Mutating an antibody Fv against a DUF433 protein

The target, a DUF433 domain-containing protein from a Chloroflexota bacterium: MSTRTTTIAPINYIEIVEEYGERVPYLAGTRLTVAEIGNMHVNQDSDVAWIVENFDVTGMTAAKVYAAISYYLDHQAELDDYLRRQSEAARAQATRSLTEEIARLKAKHNKPSV

The starting Fv: VH: QVQLQHSGGGLEQPGGSLRISCAASGFTVSSYAMSWVRQAPGKGLQWVSTIYPARGTTHYADSVRGRFTVSRDTSKNMVYLQMNSLRVEDTALYYCVKESGGLDFWGQGTLVTVSS VL: DIQMTQSPATLSVSPGETVTLSCRASQSVLSKVAWYRHKAGQAPMILVSGASMLASGAPARFSGSGYGTEFTLTITSLQSEDFAVYYCLQHVLDPLTFGQGTKVEVK

Folding the sequences together gives this model.
Amino acid sequence: MSTRTTTIAPINYIEIVEEYGERVPYLAGTRLTVAEIGNMHVNQDSDVAWIVENFDVTGMTAAKVYAAISYYLDHQAELDDYLRRQSEAARAQATRSLTEEIARLKAKHNKPSV
Amino acid sequence: QVQLQHSGGGLEQPGGSLRISCAASGFTVSSYAMSWVRQAPGKGLQWVSTIYPARGTTHYADSVRGRFTVSRDTSKNMVYLQMNSLRVEDTALYYCVKESGGLDFWGQGTLVTVSS
Amino acid sequence: DIQMTQSPATLSVSPGETVTLSCRASQSVLSKVAWYRHKAGQAPMILVSGASMLASGAPARFSGSGYGTEFTLTITSLQSEDFAVYYCLQHVLDPLTFGQGTKVEVK
């Protein structure tokens, strides 16, 4: 009868950072989010080698990029929703700025004071 | 209510040492990247160092690597910058900065003057 | 290291004007650009993060855009407190790098 001892072998490349009220996964020791890396590779077809070469942080490796991609795939619905909400926030801010400009222009026009 | 309170600073001679400090409240310093940014008189903003969340990996600008050490004390919620082998060009206003999608919350800064 | 190049170096304008400041990165920084207003005697104030996200507490007259290497900050209806120095920052790779600044001054 064999006795087997198991130990979790963690991959410690991902850190969770609180950012604007959200818990955002980052590649540890960098400013690259898991969502950004996953999006570049999965949706924009960037090679892992290209990502390593073009985001030259101290100790950037293919292993770290693959860990971010792995985390992204395990959490893809949540991270895609995060990316969508960031895009919607940017569009809402742009719409608000346009609305303010329209209101400023209306204030310049001859409006009845009634 | 995020607050960053600076302490330390002052006048030192070239080759001297100084430690400046930043007391944080309203957040835990080990949960965010914390950076030091400086501005020399009449110059722009220059990044100095970052201590990353969790594990506390540290990175430094080339001009300070080997001379400056960033650290933190989570029990006191403090960030430190130990400045050794000071040079005249290290004279600047030093800002402690909390990162949350950019360098988004800045302390008021502490002045370090290095002159003989 | 990523160079951030701001233009123009100085901009002379009147209150109420709309201005656009530019920032160019020497390589892709994705959307990891922040903009700051720096008034003498005060800490820098973040205006925009993530290239286009208006920072909490920043006036609505500020807006940013860009992705990759080209970024802009627009100030509509410039107010008296907006005569200051503006910096862009890339926050994708260490060393973090600021642009050299754009001084916005009264004409």
């Amino acid at each position: 009868m064999s006795t087997r001892t198991t130990t979790i072998a963690p991959i410690n490349y991902i850190e969770i950072v609180e950012e604007y009220g959200e818990r955002v996964p980052y590649l540890a020791g960098t400013r690259l989010t898991v969502a950004e890396i996953g999006n570049m590779h999965v949706n924009q077809d960037s090679d892992v080698a290209w990502i390593v070469e073009n985001f030259d942080v101290t100790g950037m490796t293919a292993a770290k990029v693959y860990a971010a991609i792995s985390y992204y795939l395990d959490h893809q619905a949540e991270l895609d929703d995060y990316l969508r909400r960031q895009s919607e926030a940017a569009r809402a801010q742009a719409t608000r700025s346009l609305t303010e400009e329209i209101a400023r222009l209306k204030a310049k026009h001859n409006k009845p004071s009634v | 209510q995020v607050q960053l309170q600076h302490s330390g600073g002052g006048l030192e001679q070239p080759g001297g040492s100084l430690r400046i400090s930043c007391a944080a409240s309203g957040f835990t310093v080990s949960s965010y990247a914390m950076s030091w940014v400086r501005q020399a008189p009449g110059k722009g903003l220059q990044w100095v160092s970052t201590i990353y969340p969790a594990r506390g990996t540290t990175h430094y600008a080339d001009s300070v690597r080997g001379r400056f050490t960033v650290s933190r004390d989570t029990s006191k919620n403090m960030v430190y910058l130990q400045m050794n082998s000071l040079r005249v060009e290290d004279t600047a206003l030093y800002y402690c900065v909390k990162e949350s999608g950019g360098l988004d919350f800045w302390g008021q800064g502490t002045l370090v003057t290095v002159s003989s | 290291d990523i160079q951030m190049t701001q233009s123009p170096a100085t901009l002379s304008v009147s209150p109420g004007e709309t201005v656009t400041l530019s920032c160019r990165a020497s390589q892709s920084v994705l959307s990891k650009v922040a903009w700051y207003r720096h008034k003498a005697g005060q800490a820098p104030m973040i205006l925009v993060s993530g290239a286009s996200m208006l920072a909490s507490g920043a006036p609505a007259r500020f807006s940013g855009s860009g992705y990759g290497t080209e970024f802009t900050l627009t100030i509509t209806s410039l107010q008296s407190e907006d005569f200051a120095v503006y910096y862009c920052l890339q926050h994708v790779l260490d060393p973090l790098t600021f642009g050299q600044g754009t001084k916005v001054e009264v004409k």

In the starting model, target R31 lies in a loop between the antibody's chains, paired with H:E99 and L:D94. Nearby are helical E36 and M40 and loop residues L32, F55 and V57. H: and L: mark the heavy and light chains, each numbered sequentially, and unprefixed residues are the target's. All structures and outcomes here come from prediction, with no affinity measured. Each step mutates the best design so far, called the parent.

1. H:T50N + L:S28V gives a predicted gain. In CDR-L1, the serine only grazes F55, whereas valine packs against W50 and makes a backbone hydrogen bond to N54. The pose shifts, and the heavy chain gives up the H:T50 hydrogen bond and H:Y52 packing with R31, plus the H:R55 bond to N12. The new hydrophobic contact may outweigh these, though neither mutation is tested alone. Both enter the parent.

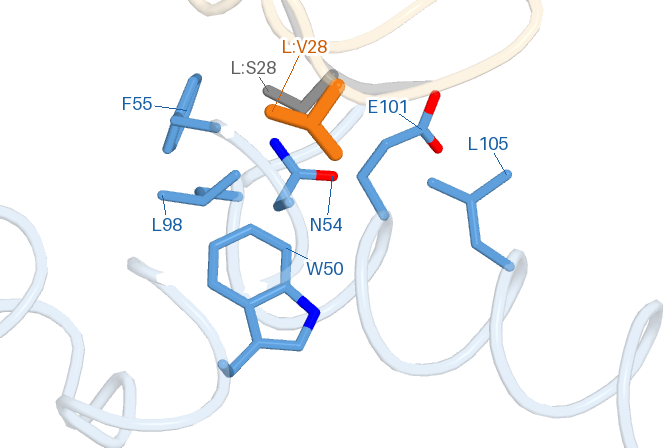
L:S28V near W50, N54 and F55, with the old side chain gray (overlaid on the new pose), the new one orange and target residues blue. Throughout, dashed lines are the polar contacts of just the one model drawn; the text follows the consensus of the predictions, so the two can differ.

2. L:V92L + L:L96I brings a large predicted loss. Within CDR-L3, L:L92 adds L32 to its F55 contact, and L:I96 still rests on R31. But the Fv moves, separating L:V28 from W50 and N54, and L:L30 from M40. New contacts elsewhere apparently cannot replace that CDR-L1 grip, and the parent stays.

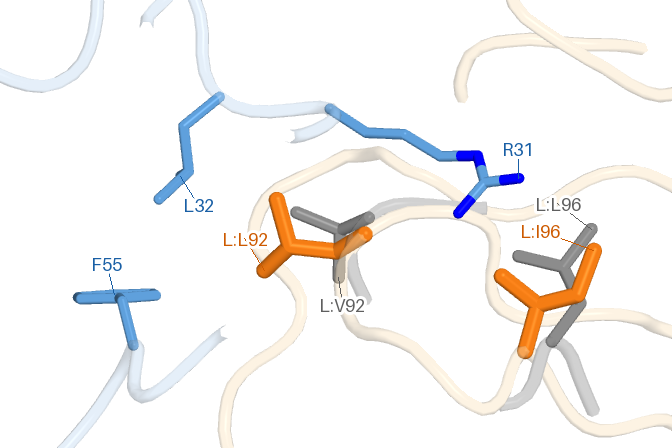
L:V92L + L:L96I with R31, L32 and F55.

3. L:S52F is predicted to destabilize the complex. The CDR-L2 serine skims A89 and A90, while phenylalanine packs on S87 and A90. The added contact does not explain the loss, although the accompanying shift suggests that the ring is awkward to fit. It is discarded.

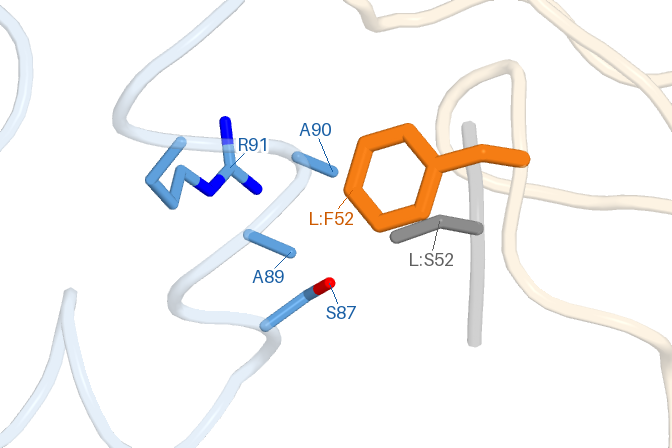
L:S52F beside S87, A89, A90 and R91.

4. L:L30V + L:V92K is predicted to destabilize the complex severely. L:L30 spans E36, M40 and F55, but the shorter valine holds none of them. L:K92 trades F55 packing for a salt bridge to E36 and a hydrogen bond to the R31 backbone. The shifted pose also loses contacts with Y20, W50 and N54. Polar bonds seem a poor exchange for this hydrophobic cluster, and the pair is dropped.

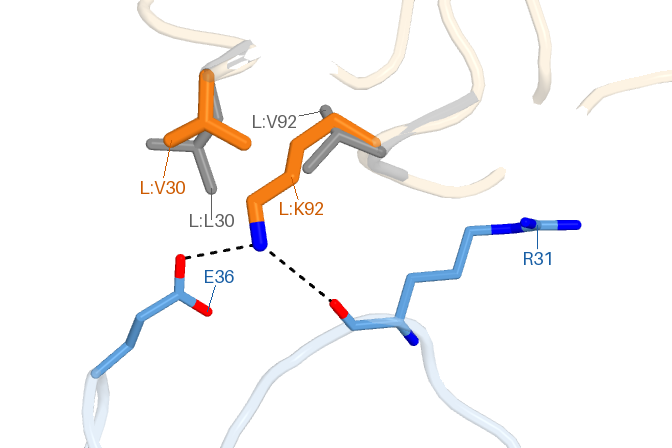
L:L30V + L:V92K near R31 and E36, with the old binder overlaid on the new pose.

5. H:T28P leaves the prediction essentially unchanged. Neither threonine nor proline at this CDR-H1 position makes steady contact with the target, so the parent is kept.

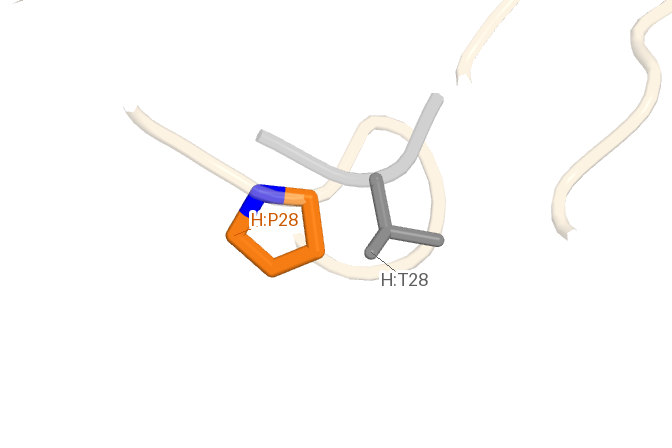
H:T28P, with no target residue close enough to draw.

6. H:R55L is predicted to be about neutral. Leucine removes a CDR-H2 salt bridge to E15 and makes no lasting contact of its own. That ion pair probably contributes little, as is common for exposed charges. The parent retains arginine.

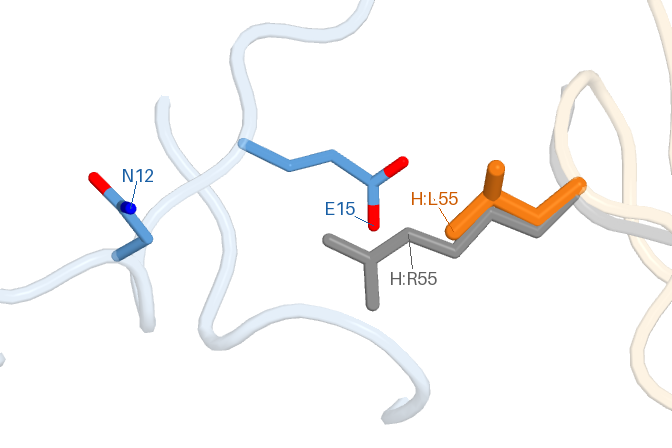
H:R55L with N12 and E15.

7. H:E99D + L:L96F produces a large predicted loss. In the parent, H:E99 of CDR-H3 forms a salt bridge with R31, and L:L96 packs against the same arginine. The mutant cannot be placed reliably, so its contacts are unknown. A shorter acid might fall short, or the ring might crowd R31. Neither is kept.

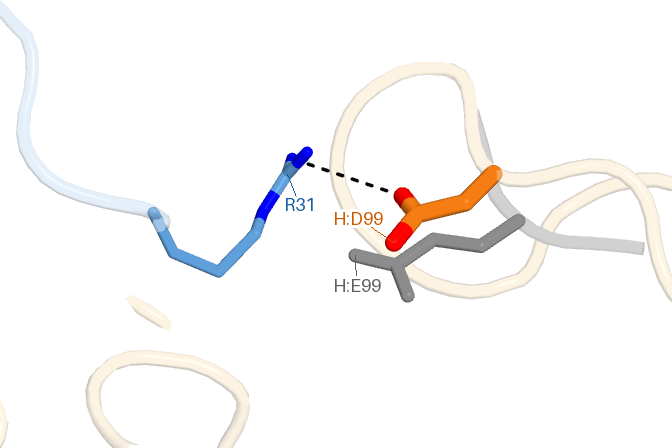
H:E99D and R31.

8. H:A33W is predicted to stabilize the complex. Neither alanine nor tryptophan at this CDR-H1 position touches the target consistently, so the contacts offer no explanation. The large ring might support neighboring loops. It joins the parent.

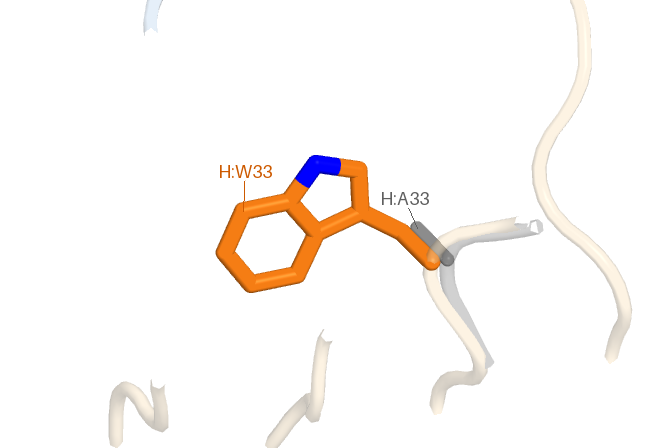
H:A33W, with the old binder overlaid on the new pose and no target residue close enough to draw.

9. L:V29I + L:M53R yields a predicted gain. In CDR-L2, methionine only brushes Q86, while arginine, in a shifted pose, hydrogen-bonds to it and packs on Y20. A long side chain with a polar tip plausibly suits this amide and aromatic pair. Position L:29 has no steady target contact either way, though an indirect contribution remains possible. Both mutations carry forward.

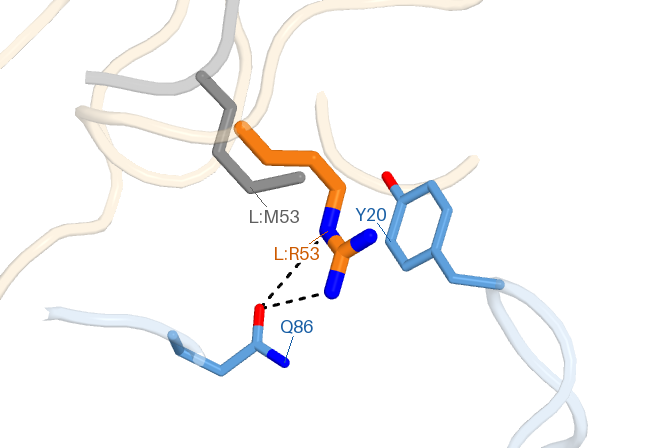
L:M53R with Y20 and Q86.

10. L:L96V results in a predicted loss. Leucine packs against R31, but valine scarcely reaches it, and the pose moves. The extra carbon probably helps hold the arginine in place, so leucine stays.

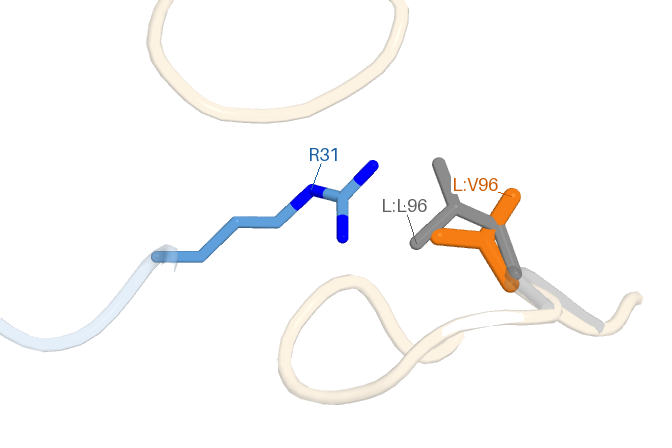
L:L96V near R31, with the old binder overlaid on the new pose.

11. H:G101R is predicted to destabilize the complex. The CDR-H3 glycine has only glancing contact with Y20. Arginine packs on E19 and Y20, forms a salt bridge with E19, and hydrogen-bonds to Y82 and Q86. These additions do not account for a loss; perhaps the loop needs glycine's backbone freedom. The parent is unchanged.

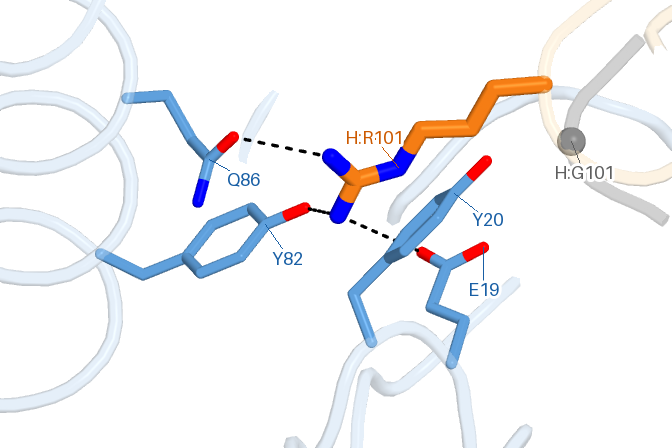
H:G101R among E19, Y20, Y82 and Q86.

12. H:G101R + L:D94S causes a large predicted loss. Arginine again reaches Y20 and Q86, while serine reduces the CDR-L3 salt bridge with R31 to a hydrogen bond. As the pose shifts, the heavy chain gains contacts, but L:V28 loses N54 and L:R53 loses Y20. The drop exceeds that of H:G101R alone, implicating the missing charge, and both are rejected.

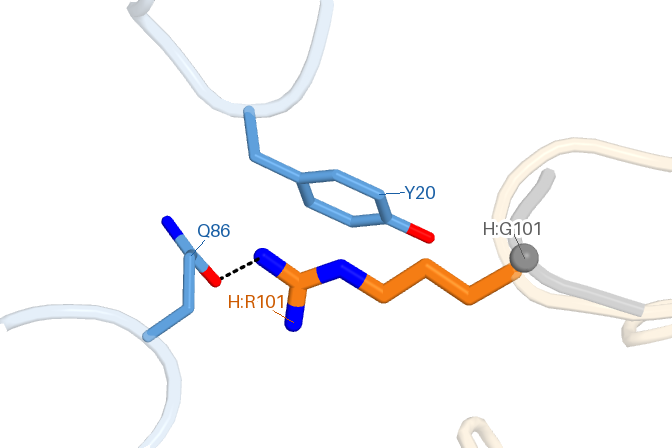
H:G101R near Y20 and Q86, with the old binder overlaid on the new pose.

13. L:L30P + L:D94N is predicted to destabilize the complex greatly. It removes both the leucine covering E36, M40 and F55 and an acid paired with R31, and no trustworthy pose emerges. Proline could distort CDR-L1, and asparagine lacks the charge, but their effects cannot be separated. The parent stands.

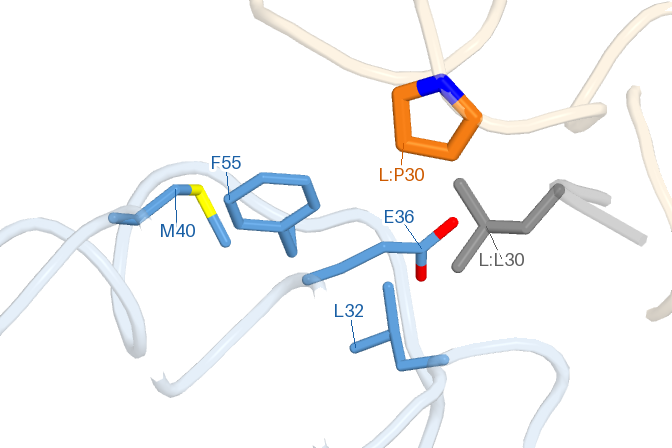
L:L30P with L32, E36, M40 and F55.

14. L:L93Q makes no appreciable predicted difference. Leucine packs on F55 and V57; in a shifted pose, glutamine keeps V57 and exchanges F55 for a hydrogen bond to the D56 backbone. The trade appears even, and leucine is retained.

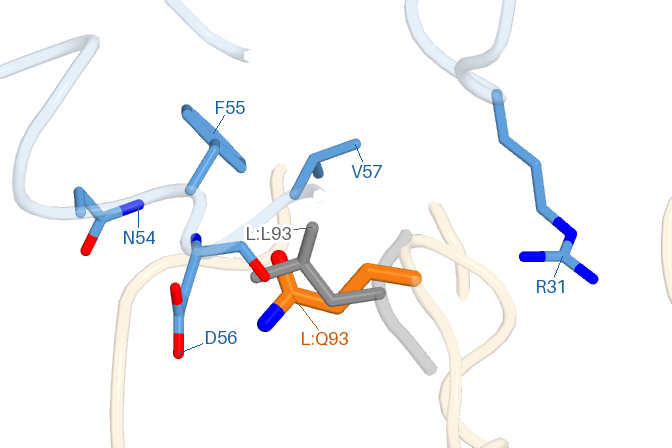
L:L93Q near F55, D56 and V57.

15. L:S31G + L:S52D gives a predicted loss. Glycine gives up a faint contact with E36, while aspartate replaces a slight touch on Q86 with a hydrogen bond to S87. The contacts leave the loss unexplained, though glycine may loosen CDR-L1 and aspartate is costly to desolvate. Both serines stay.

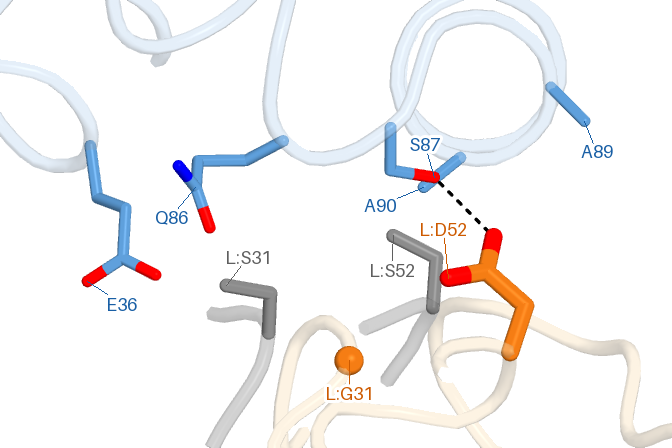
L:S31G + L:S52D near E36, Q86 and S87.

16. L:D94S brings a large predicted loss. Serine still hydrogen-bonds to R31 but cannot form aspartate's salt bridge. Tested alone, it points to the negative charge as important, consistent with steps 12 and 13. The parent keeps aspartate.

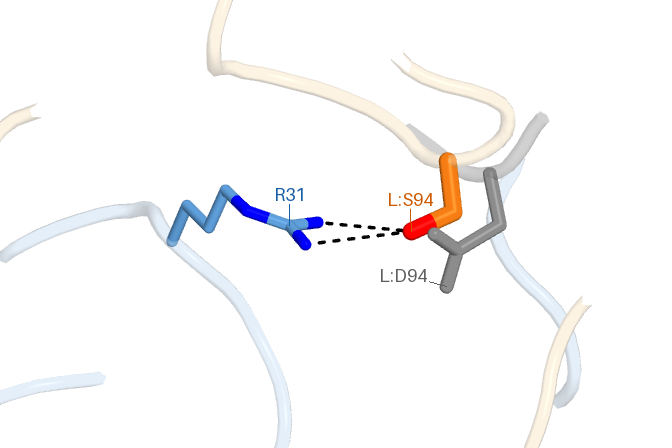
L:D94S and R31.

The best design is that of step 9, carrying H:A33W + H:T50N + L:S28V + L:V29I + L:M53R. It shows a large predicted gain over the start, with a confidently modelled interface.

Its sequence: VH: QVQLQHSGGGLEQPGGSLRISCAASGFTVSSYWMSWVRQAPGKGLQWVSNIYPARGTTHYADSVRGRFTVSRDTSKNMVYLQMNSLRVEDTALYYCVKESGGLDFWGQGTLVTVSS VL: DIQMTQSPATLSVSPGETVTLSCRASQVILSKVAWYRHKAGQAPMILVSGASRLASGAPARFSGSGYGTEFTLTITSLQSEDFAVYYCLQHVLDPLTFGQGTKVEVK

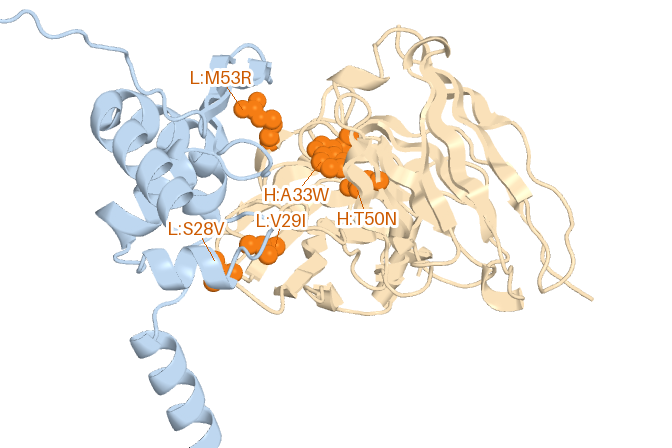
The final complex, with the target pale blue, the binder pale orange and side chains that differ from the start as orange spheres.

Against this target, the predictions favor an interface carried mostly by the light chain. R31 is best met by acids at L:94 and H:99, with leucine at L:96 alongside; the evidence is most direct for L:D94 and L:L96. L:K32 bonds to the R31 backbone and pairs with E36. The surface formed by M40, W50, F55 and V57 suits aliphatic side chains at L:V28, L:L30, L:V92 and L:L93, although L:93 tolerates glutamine. Around these, L:Q27 and L:V28 hydrogen-bond to N54, framework L:Y67 engages Q44, and L:R53 spans Y20 and Q86. Tryptophan is favored at H:33 without a steady contact.

The predictions argue against neutralizing L:D94, shortening L:L96, or placing phenylalanine at L:52 or arginine at H:101. Paired mutations that replace L:L30 or L:V92 also fare poorly. Extra contacts alone are a weak guide, especially when they come at the expense of the R31 pocket or the CDR-L1 packing.